Substitutions in a minibinder against a cyanobacterial HD domain-containing protein

A lone tryptophan sits in a loop of the binding site on the target, an HD domain-containing protein from Cyanophyceae, among aromatic, polar and charged side chains. The binder is a helical protein of 76 residues. All structures and binding outcomes here are computational estimates, and none has been measured.

Target sequence: MQSRWESLLQPFQAEQEVGQKVLLDLFQAYSSAGRFYHTLEHIEQVLATINNLRSLSQNYAAIEFAAWFHDAIYNPKANDNEEKSAEYAVNILKALHIPSSTIEAVYSLIIKTKYHQDIDNIDSKIFLDADLSILGASPSKYKIYSQLIRKEYLWLSPGKYRTGRKQVLQSFLERERIYFTEKMFFALEQQARQNIKEEIGFL

Starting binder: MRRRFTEEDIARMEADLLAFKASFLDVDLMNILFKNYRFLRSALKSGDYSREDRRRIRKLLRQYREAVGRFFRLFI

Predicted starting complex, target first:
Amino acid sequence: MQSRWESLLQPFQAEQEVGQKVLLDLFQAYSSAGRFYHTLEHIEQVLATINNLRSLSQNYAAIEFAAWFHDAIYNPKANDNEEKSAEYAVNILKALHIPSSTIEAVYSLIIKTKYHQDIDNIDSKIFLDADLSILGASPSKYKIYSQLIRKEYLWLSPGKYRTGRKQVLQSFLERERIYFTEKMFFALEQQARQNIKEEIGFL
Amino acid sequence: MRRRFTEEDIARMEADLLAFKASFLDVDLMNILFKNYRFLRSALKSGDYSREDRRRIRKLLRQYREAVGRFFRLFI
Repeated sequence: MQSRWESLLQPFQAEQEVGQKVLLDLFQAYSSAGRFYHTLEHIEQVLATINNLRSLSQNYAAIEFAAWFHDAIYNPKANDNEEKSAEYAVNILKALHIPSSTIEAVYSLIIKTKYHQDIDNIDSKIFLDADLSILGASPSKYKIYSQLIRKEYLWLSPGKYRTGRKQVLQSFLERERIYFTEKMFFALEQQARQNIKEEIGFL
Repeated sequence: MRRRFTEEDIARMEADLLAFKASFLDVDLMNILFKNYRFLRSALKSGDYSREDRRRIRKLLRQYREAVGRFFRLFI
């Protein structure tokens, strides 16, 4: 994680102390109470997945920044996490003197995590597919993931959690495609649909 | 006989959308929005509505796609 962040900042010649403070603030955010899935491990998986898709990207640095910041503000009760995370990213990246065109791309990428439906460019497809790669994981990894999500929603009664989770999972199955890049679609689409159907049947 | 998509239908679905946007996560409102969203999609595919009513349904569906899209981040 440390070296990935340093390599990301190097082309922009960000001040080392400022860059290091930002990283520590991100570590603190992703270690906060109530996070069981939306942790540094999630960010590491997203970063690894976007790296595997790197050759398709137009602005790879923007996708990496979006990965680091996209869940930085996370309240499972709130409906504006993406807006707040995107605003947080903009403020931080300005302080790091990142070019405005890259900052605008990061903002747009993070906002698009809200919908997972508005796919108008390849960088958005890469980022959104990476964010949802867990859905197509092995059945054992998917089961662990689903248990971690339940823990983030313990403030909901079991009945309300099952109802809400089932509705979201059903809406993924109603899509023509869960994954938008050809690489992720061929690798994960069938497994993701199988994992989701199995969980809906258990819920 | 063609079905009608009335001003009362629009007002109700707009009110449901506003109620969700104005609050913290409410699973009951979320389920109402999913039901409305599926209805709007089904209505367009059915051929049961006039061209004018389909135009209204498409406009409201666009607003609903934004809100329902946020649900893909909930519980995920």

Each trial modifies the reference, the best design so far. Substituted residues belong to the binder, and the partners they contact belong to the target.

Trial 1 puts glutamine in place of Arg65, lysine in place of Arg70 and glutamine in place of Phe72, all in helix 3. Arg65 grazes target Tyr115 and Gln117, Arg70 meets Lys114, and Phe72 rests against Ser171, Phe172 and Arg175. The prediction: a better binder, which becomes the reference. Gln72 hydrogen-bonds to Gln117 and Ser171, and Lys70 to the Asn79 backbone, while Gln65 stays marginal. The added polar bonds may help, though no substitution is isolated.

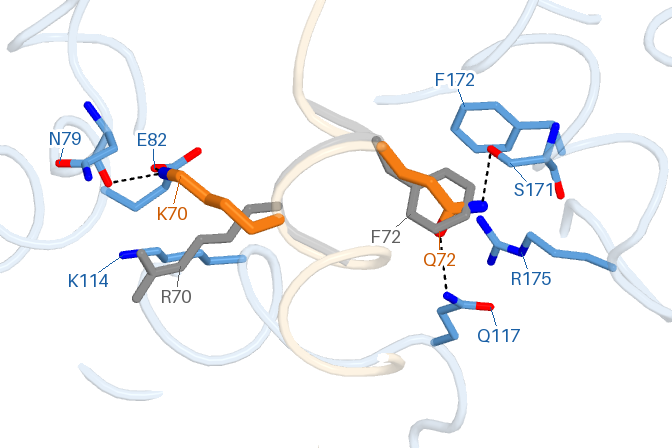
Glutamine replacing Phe72 and lysine replacing Arg70 near target Asn79, Lys114, Gln117 and Ser171, with old side chains gray, new ones orange and target residues blue. Here and below, any dashes link polar atoms that lie close in one sampled model; the text follows the consensus of the predictions, so the two can differ.

Trial 2 places isoleucine at Val27, a helix 2 residue touching target Lys160 and Thr163. Should the binder carry it, predicted affinity holds about steady, so valine stays. Isoleucine touches the same partners, and its extra carbon apparently adds little.

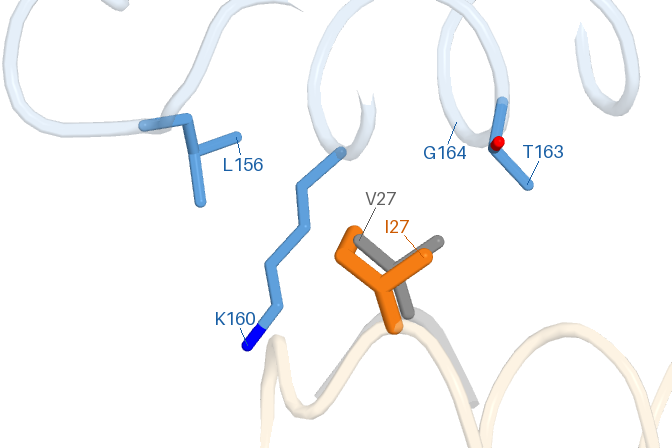
Isoleucine replacing Val27 near target Lys160 and Thr163.

Trial 3 introduces proline in place of Phe75. This tail residue lies among target Tyr153, Leu156, Tyr161, Gly164, Arg165 and Val168, and its backbone hydrogen-bonds to Tyr153 and Arg165. The variant is predicted to be a far weaker binder and is dropped. It cannot be placed reliably on the target. Proline removes the aromatic ring and constrains the backbone, and either could dislodge the tail.

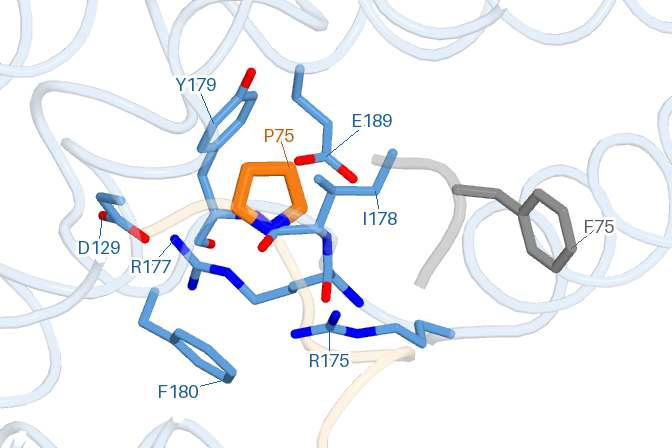
Proline replacing Phe75, with the variant overlaid on the earlier design's pose and target Arg175, Tyr179 and Phe180 drawn.

Trial 4 puts valine in place of Asn31, which hydrogen-bonds from helix 2 to target Gln167. Relative to the reference, this strengthens the modelled association, and it is carried forward. Valine lies against Gln167, suggesting that compact nonpolar contact serves better here than the hydrogen bond.

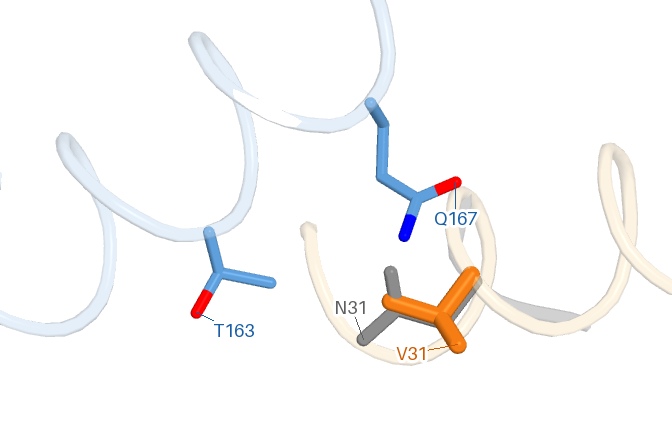
Valine replacing Asn31 near target Thr163 and Gln167.

Trial 5 tests serine in place of Phe34, whose ring covers target Gln167 and Ser171 from helix 2. Against the reference, computed binding is weaker, and phenylalanine stays. Serine hydrogen-bonds to Gln167 but loses Ser171, and binder Met30 loses its contacts too. One bond probably cannot compensate for the uncovered surface.

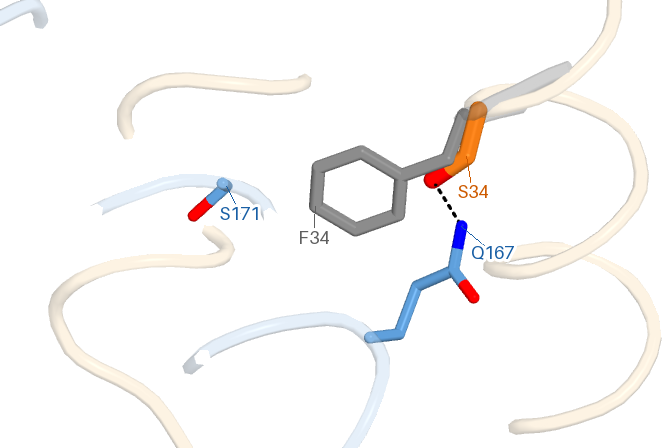
Serine replacing Phe34 near target Gln167 and Ser171.

Trial 6 combines isoleucine in place of Val31, which touches target Gln167, with phenylalanine in place of Arg41, which grazes Glu174. The prediction: a worse binder, which is discarded. Ile31 additionally reaches Thr163, while Phe41 finds no lasting partner. Crowding at 31 or the lost charge near Glu174 could be responsible.

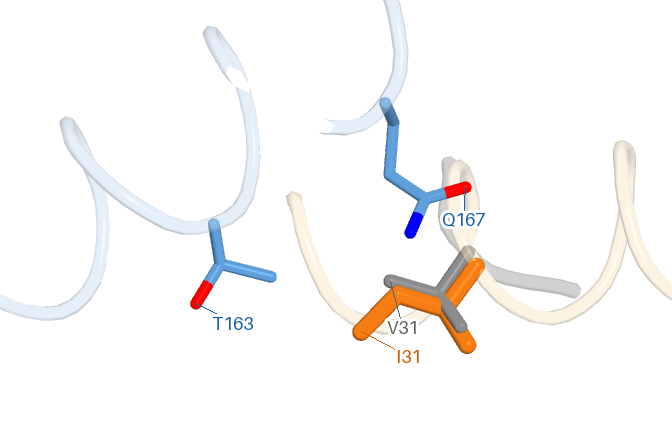
Isoleucine replacing Val31 near target Thr163 and Gln167.

Trial 7 puts alanine in place of Ser42, a helix 2 residue without sustained target contact. With alanine, expected affinity is essentially unchanged, and the reference stands. The new side chain also stays clear of the target, which likely explains the indifference.

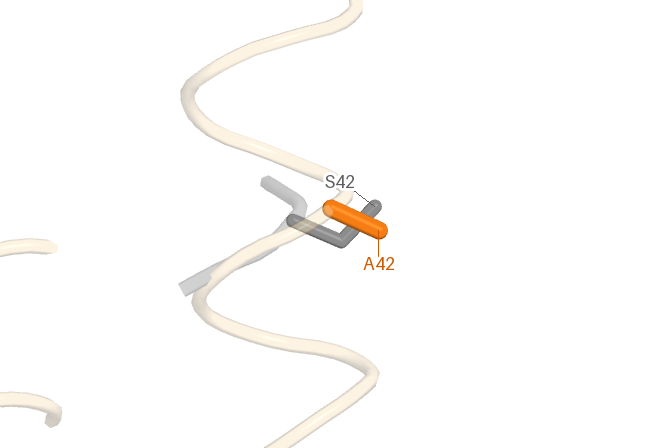
Alanine replacing Ser42, with no target residue near enough to draw.

Trial 8 introduces arginine in place of Lys21, tryptophan in place of Phe34 and valine in place of Gln72. Lys21, in helix 1, brushes target Asn79, Phe34 covers Gln167 and Ser171, and Gln72 hydrogen-bonds to Ser171. This variant is the weaker predicted binder and is set aside. Arg21 has no stable partner, Trp34 keeps the same neighbours, and Val72 touches Tyr115, His116 and Phe172. Losing the Ser171 bond is one plausible cause.

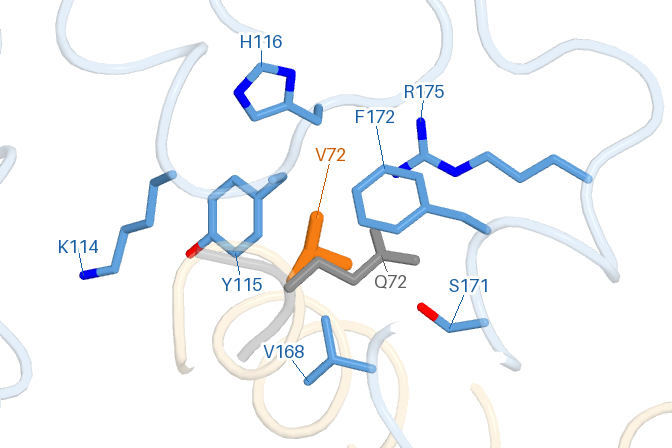
Valine replacing Gln72 near target Tyr115, His116, Ser171 and Phe172.

Trial 9 places glutamine at Met30, which contacts target Gly164 and Gln167 from helix 2. The substitution leaves the modelled association about the same and is not kept. Glutamine only skims Gly164, so methionine's contacts seem dispensable.

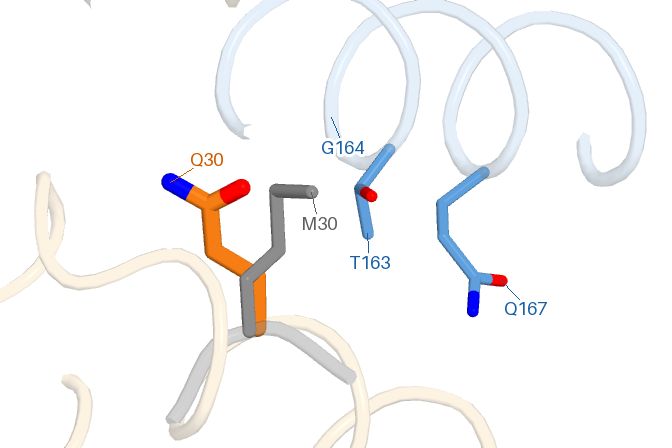
Glutamine replacing Met30 near target Gly164 and Gln167.

Trial 10 tests glutamate in place of Arg38, a helix 2 residue that forms a salt bridge with target Glu174 and a hydrogen bond with Gln167. Compared with the reference, predicted binding is weaker, so arginine remains. Both interactions vanish, and the two neighbouring glutamates probably repel each other.

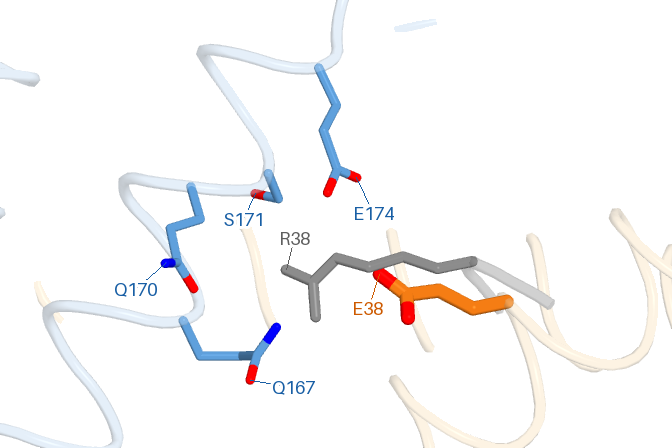
Glutamate replacing Arg38 near target Gln167 and Glu174.

Trial 11 puts leucine in place of Phe34, aspartate in place of Arg41 and histidine in place of Phe75. The old residues respectively cover target Gln167 and Ser171, graze Glu174, and fill the pocket around Tyr153 and Tyr161. The prediction: a far worse binder, which is discarded. No dependable binding arrangement emerges. Trial 3 makes the loss of Phe75 a suspect, but the other substitutions may contribute.

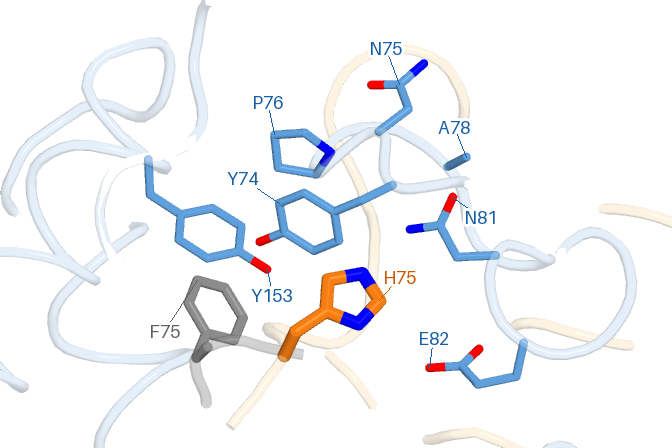
Histidine replacing Phe75, with target Pro76, Ala78, Glu82 and Tyr153 drawn.

Trial 12 pairs isoleucine in place of Val27, beside target Lys160 and Thr163, with serine in place of Arg38, the partner of Glu174 and Gln167. Should the binder carry both, predicted affinity falls, so neither is kept. Ile27 retains its neighbours, while Ser38 offers only a hydrogen bond to Glu174. Since isoleucine alone was neutral earlier, losing arginine is the likelier cause.

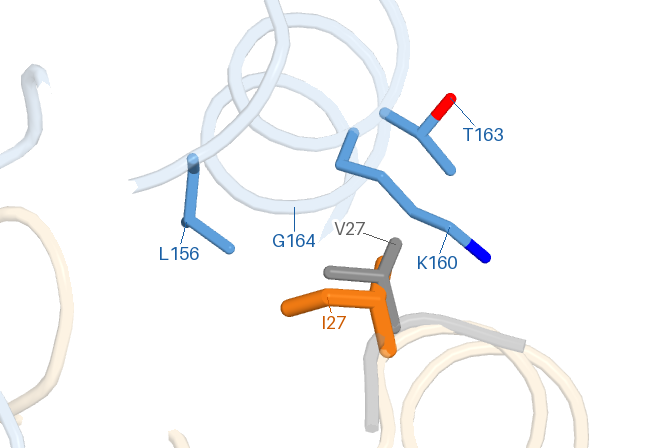
Isoleucine replacing Val27 near target Leu156, Lys160 and Thr163.

Trial 13 introduces glycine in place of Phe24 and histidine in place of Leu74. Phe24, in the loop after helix 1, leans on target Asn79, while Leu74, in the tail, grazes Pro76, Tyr153 and Val168. The variant is the stronger predicted binder and becomes the reference. His74 hydrogen-bonds to Asn79 and the backbones of Pro76 and Ala78. The backbones of binder Ser23 and Gly24 bond to Asn79, and that of Leu25 to Lys77. Together the substitutions appear to suit this target loop's exposed polar groups.

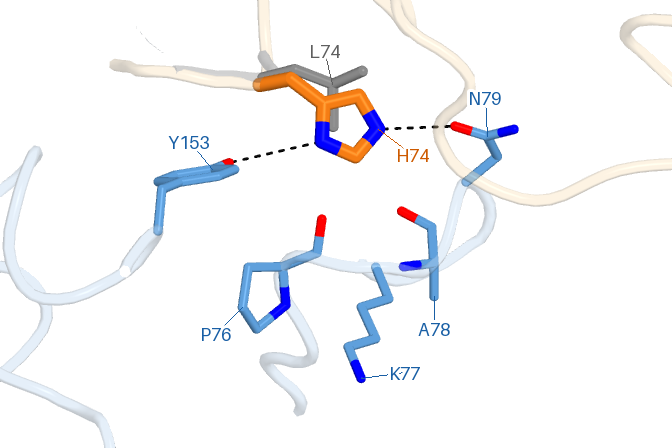
Histidine replacing Leu74 near target Pro76, Ala78 and Asn79.

Trial 14 puts phenylalanine in place of Gly24, which bonds to target Asn79, and glutamate in place of Arg73, which forms salt bridges from helix 3 to Asp71, Glu82 and Asp131. The pair weakens the modelled association and is dropped. Glu73 bonds to His116 but faces like charges at Glu82 and Asp131. Phe24 touches Asn79 as the binder loop's backbone bonds disappear. Either change could be costly.

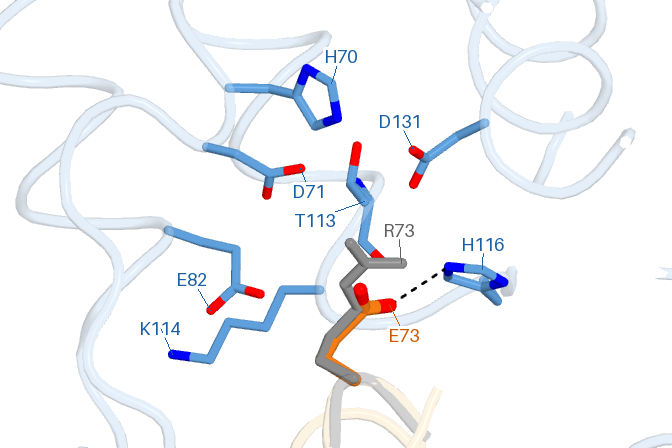
Glutamate replacing Arg73 near target Asp71, Glu82, His116 and Asp131.

Trial 15 tests tyrosine in place of both Phe34 and Glu66, with arginine in place of Phe71. Phe34 covers target Gln167 and Ser171. In helix 3, Glu66 pairs with Lys114 and touches Tyr115, while Phe71 brushes Val168. Against the reference, computed binding is weaker, and the variant is discarded. Tyr34 keeps the same partners, Tyr66 keeps only Tyr115, and Arg71 remains marginal. The lost salt bridge may matter, but the contacts do not settle the cause.

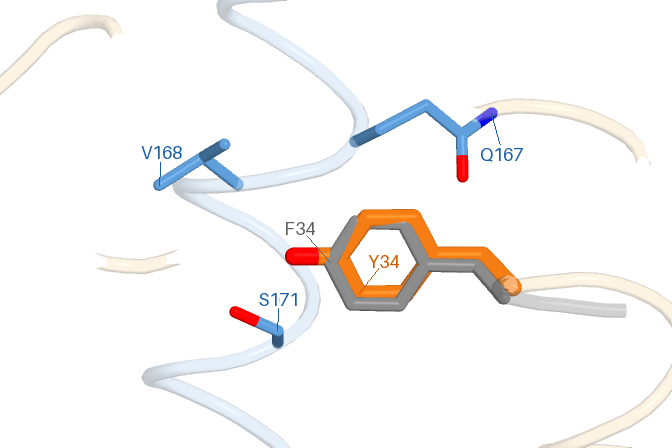
Tyrosine replacing Phe34 near target Gln167, Val168 and Ser171.

Trial 16 combines leucine in place of Met30, now against target Gly164 and Val168, with alanine in place of Phe71, which brushes Val168. The prediction: a better binder, adopted as the reference. Leu30 meets Gln167, Ala71 stays marginal, and binder Phe34 gains contact with Val168. Reduced bulk may let the helices settle better, though neither substitution can be credited alone.

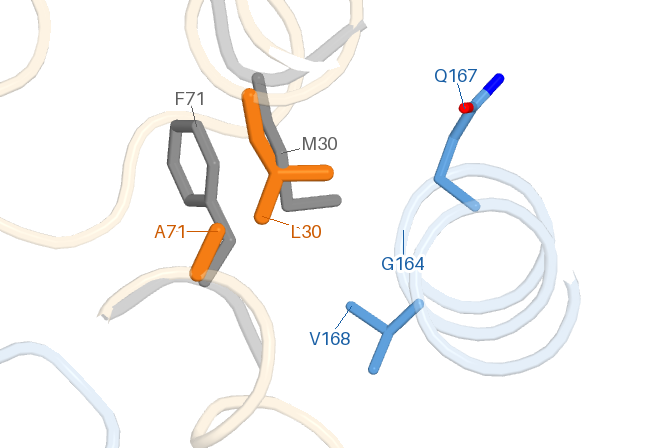
Leucine replacing Met30 and alanine replacing Phe71 near target Gly164, Gln167 and Val168.

Trial 17 places threonine at Glu66, which now touches only target Tyr115. With threonine, expected affinity stays about level, and glutamate is retained. Threonine keeps Tyr115 and adds a hydrogen bond to Gln117, without evident benefit.

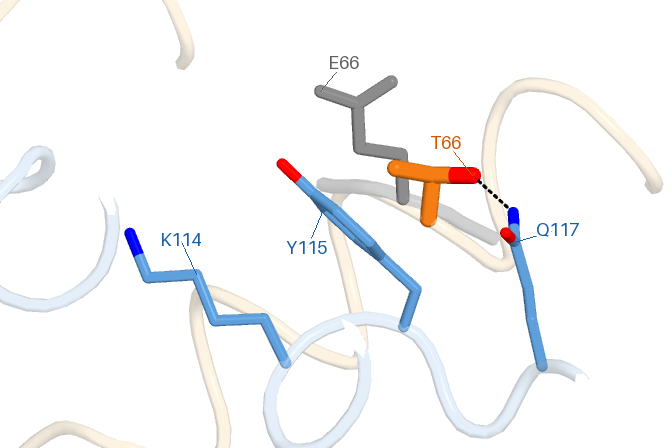
Threonine replacing Glu66 near target Tyr115 and Gln117.

Trial 18 puts asparagine in place of Arg41, which grazes target Glu174, and glutamine in place of Glu66, beside Tyr115. The variant is predicted to be neither clearly stronger nor weaker, so the reference stands. Asn41 has no lasting partner and Gln66 only skims Tyr115 and Gln117, suggesting that both positions are peripheral.

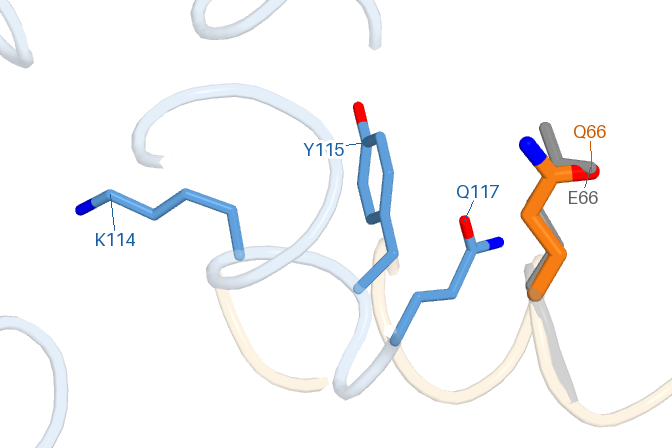
Glutamine replacing Glu66 near target Tyr115 and Gln117.

The best design is that of trial 16, carrying Gly24, Leu30, Val31, Gln65, Lys70, Ala71, Gln72 and His74. Its interface is modelled with confidence, and it is predicted to bind far better than the starting binder.

Final binder: MRRRFTEEDIARMEADLLAFKASGLDVDLLVILFKNYRFLRSALKSGDYSREDRRRIRKLLRQYQEAVGKAQRHFI

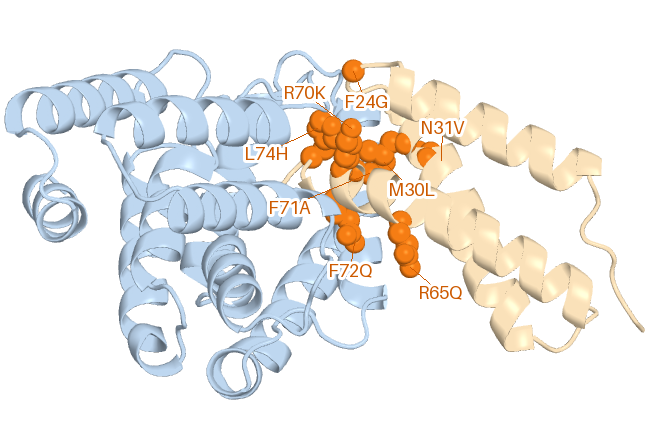
The final complex, with the target pale blue, the binder pale orange and side chains that differ from the start as orange spheres.

The predictions favor a binder that keeps Phe75 in the pocket around target Tyr153 and Tyr161, Arg73 against the acidic cluster of Asp71, Glu82 and Asp131, and Arg38 beside Glu174. Along the target helix bearing Gln167 and Ser171, they favor phenylalanine at binder position 34 and compact valine at 31. Judged only in combinations, they also favor hydrogen-bonding glutamine at 72, histidine at 74 with glycine at 24 against the target's Asn79 loop, and leucine at 30 with alanine at 71. Binder positions 27, 42 and 66 tolerate modest changes. The predictions argue against acidic side chains facing the target's carboxylates, against shrinking Phe34 to serine, and above all against disturbing Phe75.